Designing a minibinder against a Hymenobacter TlpA family protein disulfide reductase

Target sequence: MKGSVGPAFMVKTYRGDSVSTAPMQGKAMVLFFWSATLDDAPAYSKKSDLASFAAMNALYRKYSQSVDFLGFPFDESATIRRHLQAHPLSFPQADDNKLSGNKHMALTQNTTPYVIFINTQGRVVKIMSGGLTTEKRTIQVYSPIIKACIENSPYSE

Starting binder sequence: MTEEQKEFLKYLIEILKNSKSSTDKMLAYILIQAAFFQGIVDDEELKKEAEELLKEYEEEMKK

In silico complex, binder last:
């Protein structure tokens, strides 16, 4: 668990629990890339980011037996811990400092939240880039994608 | 591809080939797929190498 180990994830929750994820063992997966909202950000951005957190927690509560969720915060560990203390996520958070946050940003194109949905065979089904403003809208949009991942069915728009 | 994107893809390829961590290999597998899904993989040599590695990983996981 030391920060000097290689590129492996340091998995943490708001309680610091260690968990493993195992896609391709019959569970779909959702990867949630996020960044802490600055205190001076516009109110609508803060509200949108918190709505994304609420939606992800709700989806995790509903689907966690069929879907593994993993968060990828892009900030220093102290910033992440403070943010999660105020706004908990109930699924594991990877420590991406080992992979370099800038390299992850190259994939996400500096857009958060960025969500990758993976079916039980390990295949990417959908990527959602950018928030959807409200918890209700996010759940409405993400739920059918998650169901398609669980069922290994094509996702239709 | 930017140089940063190319460097990251090469890093993921190295992980998928050489890491002893099954978690790291699985993540590399997923992130390489995400790069293809977004259409950012445009270097033909890297594209071919990554496609072969994805296939090999999928076959290995069936066992």
């Amino acid at each position: 668990m030391k920060g000097s180990v290689g590129p492996a994830f340091m998995v943490k929750t708001y309680r610091g629990d260690s968990v493993s994820t195992a896609p391709m063992q019959g569970k779909a997966m959702v990867l949630f890339f996020w960044s802490a909202t600055l205190d001076d950000a516009p109110a609508y951005s803060k509200k949108s980011d918190l709505a994304s957190f609420a939606a992800m927690n709700a989806l995790y509560r509903k689907y966690s037996q069929s879907v593994d969720f993993l968060g990828f915060p892009f900030d220093e560990s102290a910033t992440i811990r403070r943010h999660l203390q105020a706004h908990p996520l109930s699924f594991p958070q990877a420590d991406d400092n080992k992979l370099s946050g800038n390299k992850h940003m190259a994939l996400t194109q500096n857009t958060t939240p960025y969500v990758i949905f993976i079916n039980t065979q390990g295949r990417v089904v959908k990527i959602m880039s950018g928030g959807l403003t409200t918890e209700k809208r996010t759940i409405q949009v993400y739920s059918p994608i998650i169901k398609a991942c669980i069922e290994n069915s094509p996702y239709s728009e | 591809m930017t140089e940063e994107q190319k460097e990251f893809l090469k890093y993921l390829i190295e992980i998928l080939k050489n890491s002893k961590s099954s978690t790291d290999k699985m993540l590399a597998y997923i992130l390489i797929q995400a790069a293809f899904f977004q259409g950012i993989v445009d270097d033909e040599e890297l594209k071919k190498e990554a496609e072969e590695l994805l296939k090999e990983y999928e076959e290995e996981m069936k066992k």

The structures and the effects on binding described here are computed predictions, and none has been measured.

1. With the binder replacements Y29->Q/Q38->F, predicted binding falls sharply from that of the starting sequence, which remains the working design. Both sit in helix 2. Q29 gains a hydrogen bond to the backbone of target G122 but gives up packing against target M24. F38 lies against target T108 and I127, yet its ring cannot reproduce the glutamine's hydrogen bonds to target Y114 and the L107 backbone.

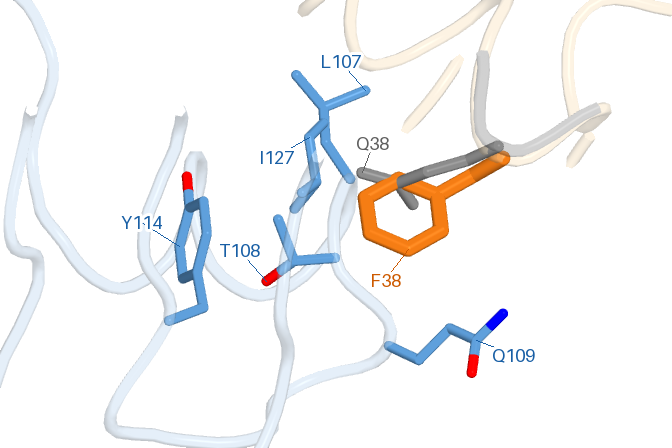
Q38->F near target L107, T108, Y114 and I127, with the old side chain gray, the new one orange and target residues blue. In every panel, a dashed line is a polar contact in that particular model; the text counts only contacts that most of the models share.

2. F8->D/S22->P/M26->W/F37->L gives a better predicted binder and becomes the working design. In helix 2, P22 reaches target F9, and the broad ring of W26 covers target F9, P23, M29 and L31, where methionine met only P23. The binder shifts, L37 retains most of the phenylalanine's contacts, and D8 in helix 1 gives up packing on target K103 and L107. Burying more nonpolar surface with W26 is a plausible benefit, though no replacement is tested alone.

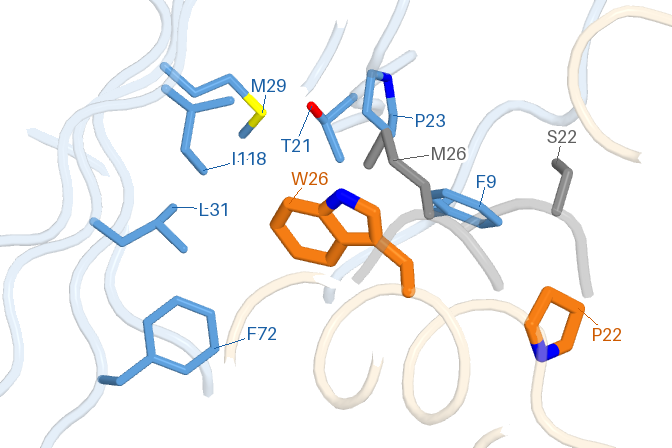
M26->W and S22->P beside target F9, P23, M29 and L31.

3. D8->G/Y57->D is predicted to reduce affinity relative to the working design. Position 8 only grazes the target before and after, but glycine may destabilize helix 1. In helix 3, aspartate loses the tyrosine's packing against target M24, which binder Y29 also leaves.

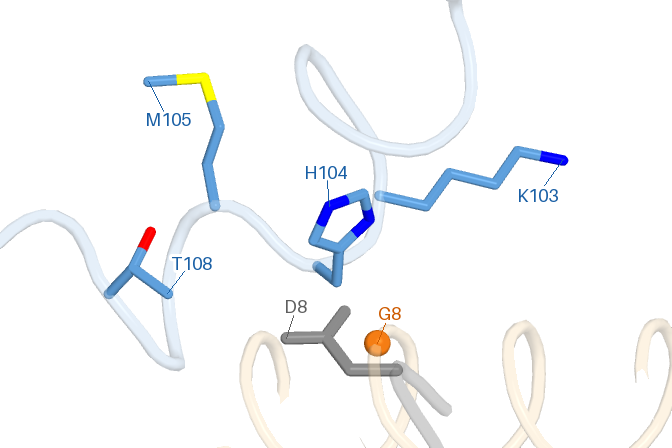
D8->G near target K103, H104 and T108.

4. The P22->T/L27->P/I30->V/A35->L mutant is expected to associate much less readily than the working design. The binder shifts and sheds nonpolar contacts: position 22 leaves target F9, position 27 leaves target F72 and L99, and the shorter V30 misses target V124. L35 merely brushes target T108. Proline at 27, unlike that at 22, lies well inside helix 2 and probably distorts it.

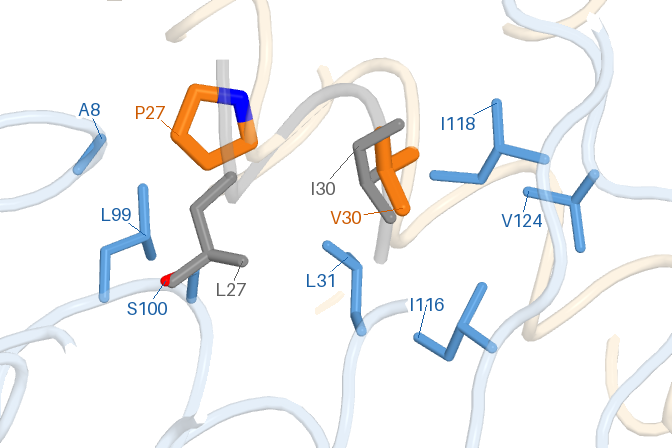
I30->V and L27->P with target L99, I116, I118 and V124.

5. Q5->E/W26->Y/Y29->N/I30->Y performs far worse than the working design in the prediction. Y26 retains only target F9 from the patch that tryptophan covered, N29 loses target M24, and Y30 trades target I116 for L31 and G122. Binder E5 and D8 gain contacts with target A106 and L107, but these apparently cannot offset the disturbed packing of helix 2.

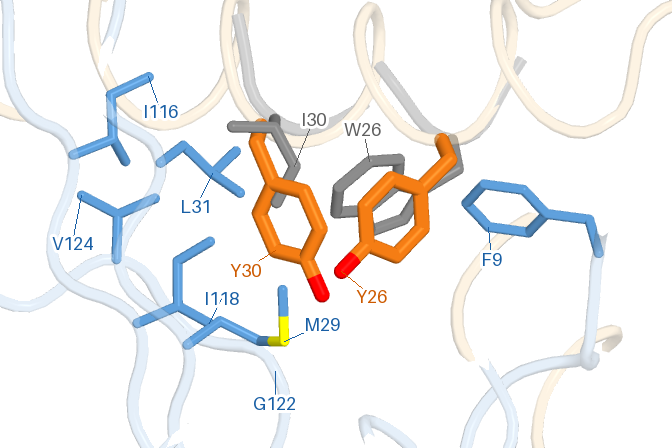
I30->Y and W26->Y among target F9, M29, L31, I116 and I118.

6. With T23->S/L27->M, predicted binding goes up, and both are carried into the working design. S23 settles against target F9, which threonine only skimmed, although binder P22 loses that contact. M27 keeps target F72 and exchanges target L99 for F33. A flexible, unbranched side chain may fit better among these aromatic rings, but either replacement could be responsible.

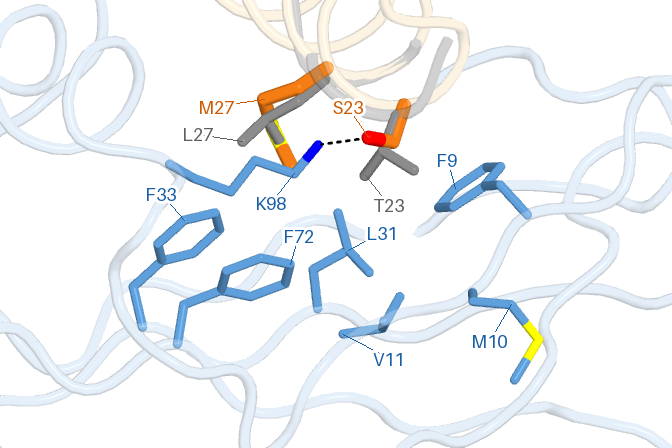
L27->M and T23->S near target F9, F33 and F72.

7. Q5->I/D8->L/L31->Q/Q38->H yields a weaker predicted binder than the working design. Positions 5 and 8 touch target L107 as before, and H38 preserves the glutamine's packing while adding a hydrogen bond to target N110. The clearest loss is at binder position 31, where polar glutamine gives up the leucine's contact with target H104.

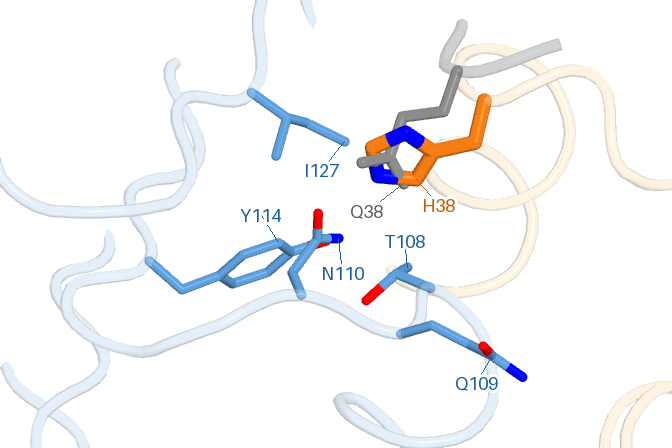
Q38->H beside target T108, N110 and I127.

8. E7->H/S23->I is predicted to leave affinity about the same, so the working design is unchanged. Position 7 in helix 1 has no lasting target contact with either side chain. I23 keeps target F9 and adds V11 without evident benefit, suggesting that position 23 tolerates extra bulk but does not need it.

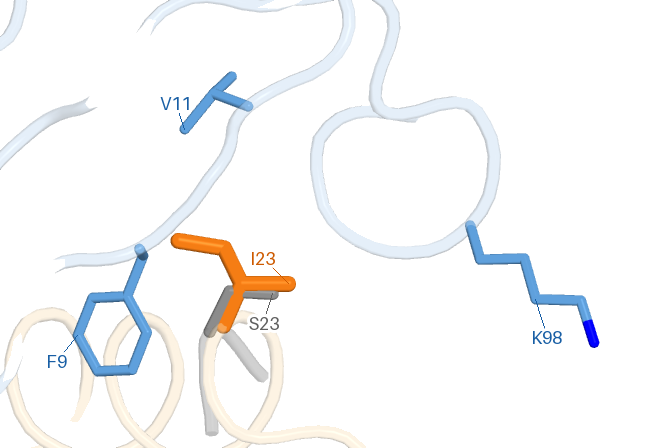
S23->I next to target F9 and V11.

9. The L12->Q/A34->F mutant is modelled as associating far less readily than the working design. In helix 1, leucine rested on target H104, which glutamine barely reaches. In helix 2, F34 extends beyond target I127 to T108, Y114 and I116, while binder I40 loses target L107. More contact need not mean a better fit: the ring may crowd a space suited to alanine, or the loss of L12 may dominate.

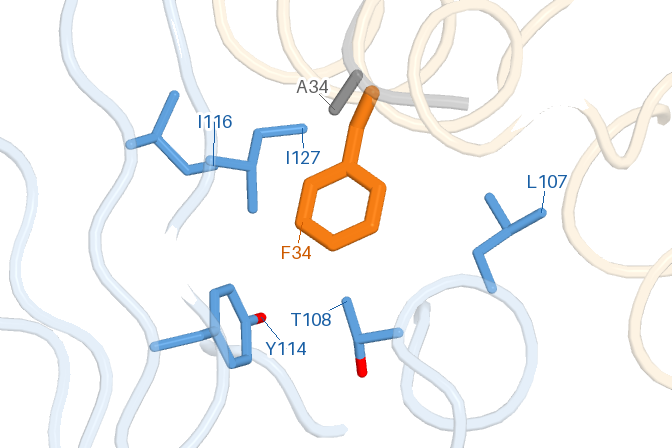
A34->F among target T108, Y114, I116 and I127.

10. Against the target, D24->Q/W26->I/I30->V/Q38->E is predicted to fare much worse than the working design. I26 no longer reaches target L31, V30 loses target V124, and E38 withdraws from target T108 and I127. Binder Q24, S21 and S23 all gain contacts with target D96, but these seem a poor exchange for close packing along the rest of helix 2.

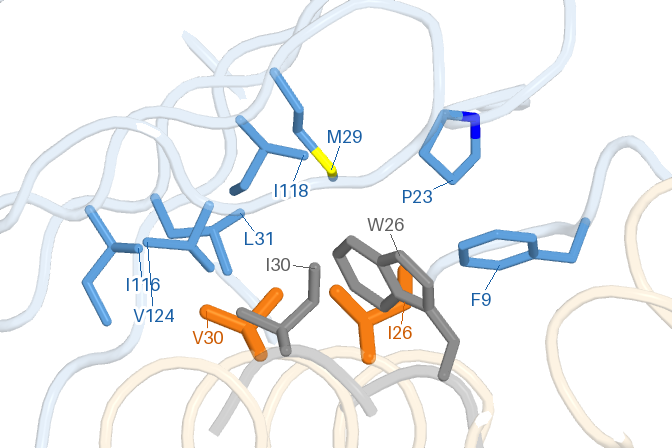
W26->I and I30->V with target F9, M29, L31, I116, I118 and V124.

11. With S23->K/Y57->V, computed binding drops below that of the working design. K23 keeps target F9 and adds a salt bridge and a hydrogen bond with target D96, while V57 loses only a faint contact with target P7. The contacts do not explain the decline, though valine is a poor helix former and may unsettle helix 3.

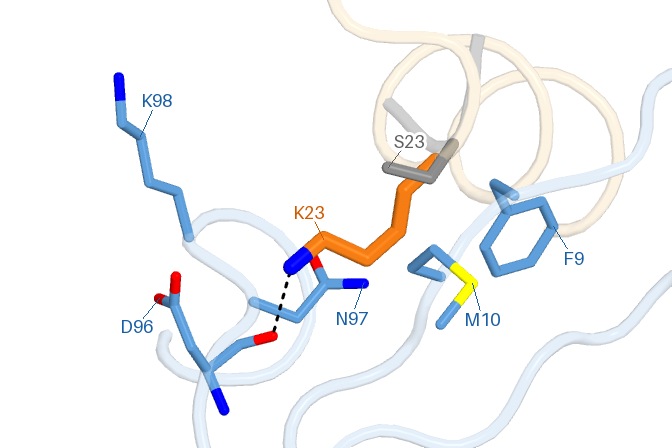
S23->K near target F9 and D96.

12. S23->D/A35->K/L37->P/Q38->K makes a poorer predicted binder than the working design. D23 still meets target F9, and position 35 remains marginal. However, the binder shifts, P37 loses target V124 and I127, and K38 loses target T108 and I127. Proline lacks a backbone amide hydrogen and probably disrupts this end of helix 2.

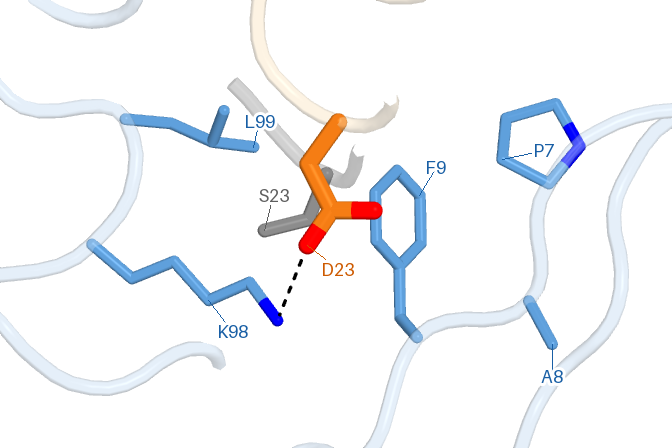
S23->D beside target A8, F9 and K98.

13. A28->M/E58->D is predicted to enhance affinity, and the mutant becomes the working design. In helix 2, methionine reaches target S100 where alanine made no steady contact, and binder M27 gains target L31 and N97. In helix 3, the shorter D58 preserves the salt bridge with target R123. The added packing is a likely contributor, although the two effects cannot be separated.

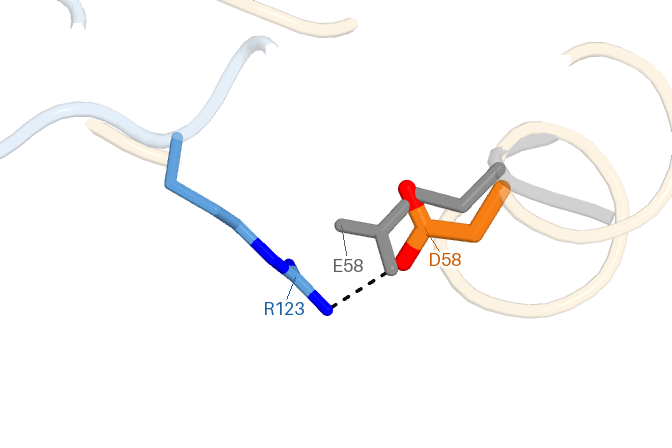
E58->D opposite target R123.

14. The I30->E/Q38->S mutant is expected to bind far less readily than the working design. Isoleucine sat against target I116, I118 and V124, a nonpolar patch ill suited to a carboxylate. The binder adopts a different orientation, with E30 meeting target M1 and Y114 instead. S38 retains neither the glutamine's packing nor its hydrogen bonds to target N110 and Y114.

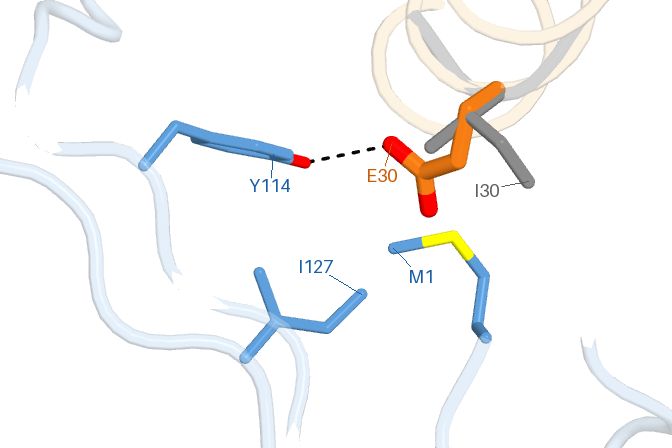
I30->E with target M1, Y114 and I127, the old binder superimposed on the new pose.

15. L12->Q/Y29->W falls far short of the working design in the prediction. W29 packs against target M24 and G122, which tyrosine only brushed. Q12, however, leaves target S100 and H104 for M105, and helix 1 loses other contacts, including the salt bridge from binder D8 to target K103. Mutant 9 shares L12->Q, suggesting that the leucine helps seat this helix.

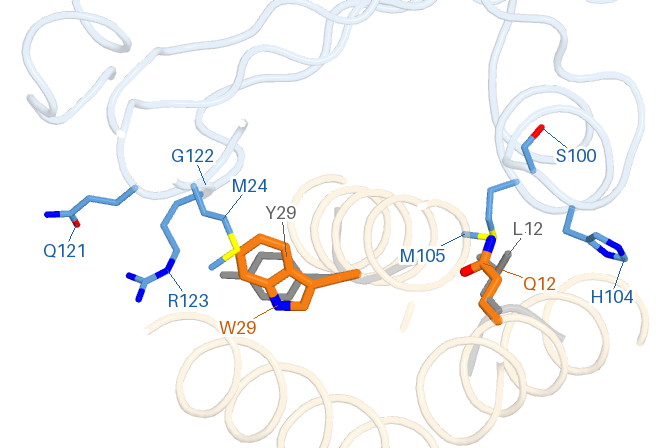
Y29->W and L12->Q with target M24, S100, H104, M105 and G122.

16. With L9->Q/D58->N, predicted binding falls steeply relative to the working design. Q9 still touches target L107, but the binder shifts and its Q5 loses hold of that residue. N58 is nearly the size of aspartate but neutral, so the salt bridge with target R123 disappears. Either the lost charge or the displaced helix 1 could account for the drop.

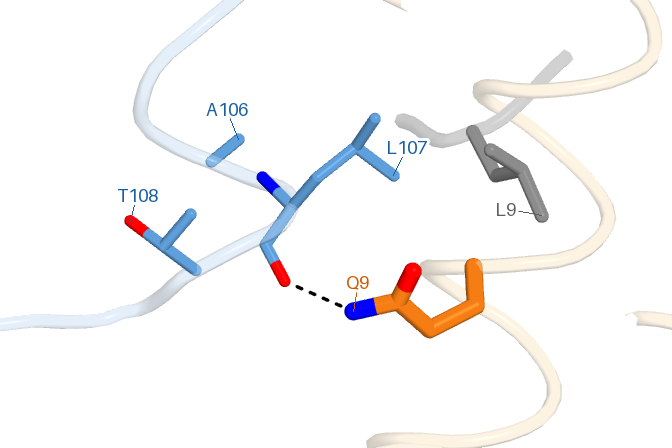
L9->Q near target A106, L107 and T108.

17. L31->I/Q38->F/I40->M/Y57->N gives a far weaker predicted binder than the working design. The original residues contacted target S100 and H104 (position 31), T108, N110, Y114 and I127 (38), L107 and T108 (40, in a loop), and M24 (57). The mutant cannot be placed reliably on the target, so its contacts offer no explanation.

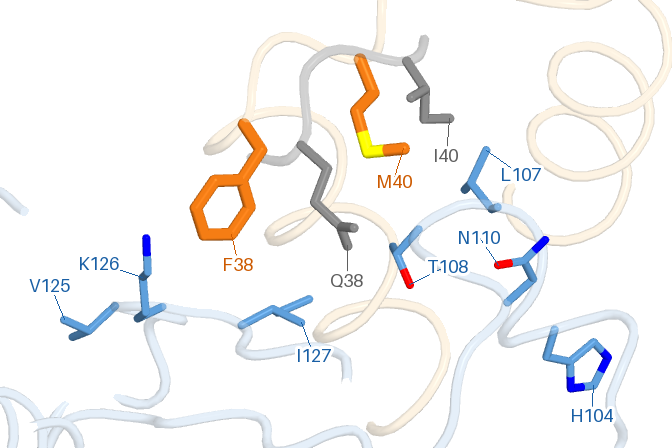
Q38->F and I40->M near target L107, T108, N110 and I127.

18. M1->H/Q5->L/L9->F/M27->S is predicted to reduce affinity greatly compared with the working design. The binder shifts, and positions 1, 5 and 9 all leave target L107, with L5 unable to make the glutamine's hydrogen bond to its backbone. Small, polar S27 abandons target L31, F72 and N97, probably leaving a largely nonpolar hollow unfilled.

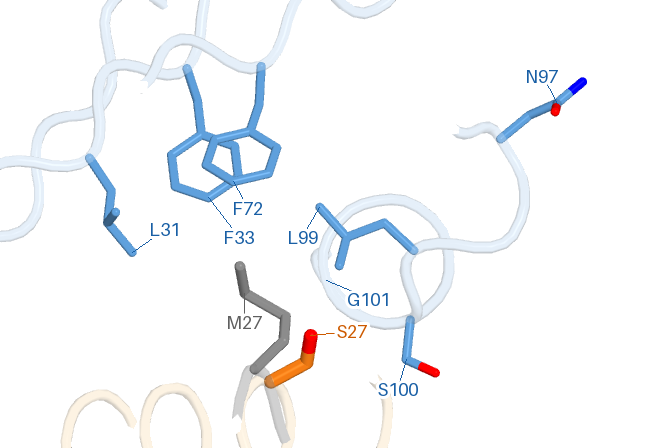
M27->S with target L31, F72, N97 and L99.

19. The D24->E/I30->L mutant is expected to associate much less readily than the working design. E24 escapes the aspartate's close approach to the like-charged target D96, which ought to help. L30, however, keeps only target I118, losing I116 and V124. Since leucine and isoleucine are isomers, the patch appears to demand a particular shape as well as hydrophobicity.

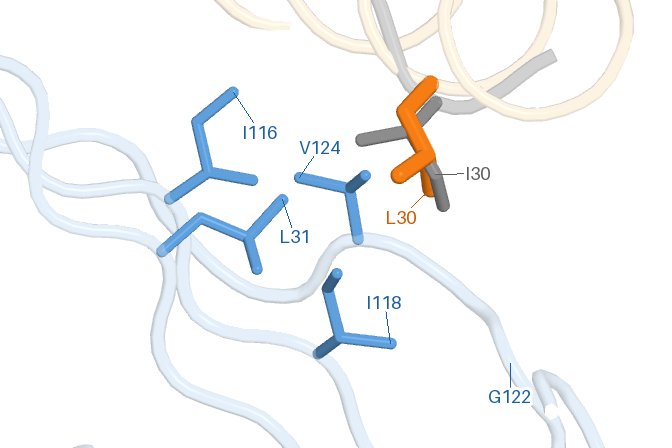
I30->L among target I116, I118 and V124.

The best design overall is mutant 13, which carries F8->D/S22->P/T23->S/M26->W/L27->M/A28->M/F37->L/E58->D. It has a confidently modelled interface and is predicted to bind far better than the starting design.

Its sequence is: MTEEQKEDLKYLIEILKNSKSPSDKWMMYILIQAAFLQGIVDDEELKKEAEELLKEYDEEMKK

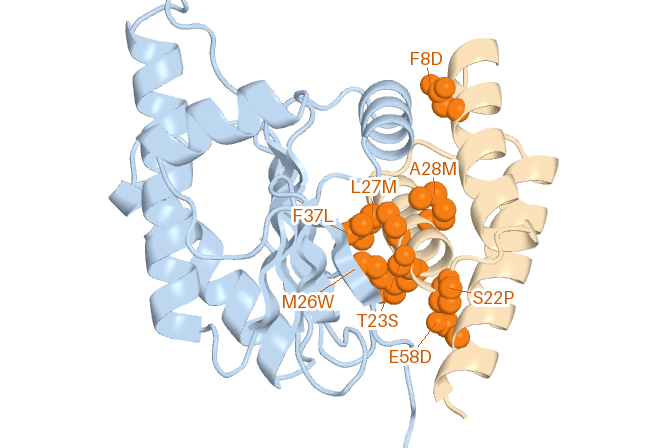
The whole final complex, with the target pale blue, the binder pale orange and side chains that differ from the start as orange spheres.

The predictions favor a binder whose helix 2 presents well-fitted nonpolar side chains: a broad aromatic at 26 over target F9, P23, M29 and L31, methionines at 27 and 28 toward target F72 and S100, and leucine at 31 against target H104. Isoleucine at 30, on target I116, I118 and V124, appears especially important, since every mutant that changes it does far worse, although always alongside other replacements.

Around this core, the predictions favor leucines at 9 and 12 against target L107 and H104, and tyrosine at 57 near target M24. Glutamines at 5, 33 and 38 supply hydrogen bonds, while acidic residues at 8 and 58 pair with target K103 and R123. They disfavor charge or altered shape at 30, smaller side chains at 26, polar substitutes for the interface leucines, proline inside helix 2 and possibly bulk at 34. New contacts at the margins seldom appear to repay the loss of established packing.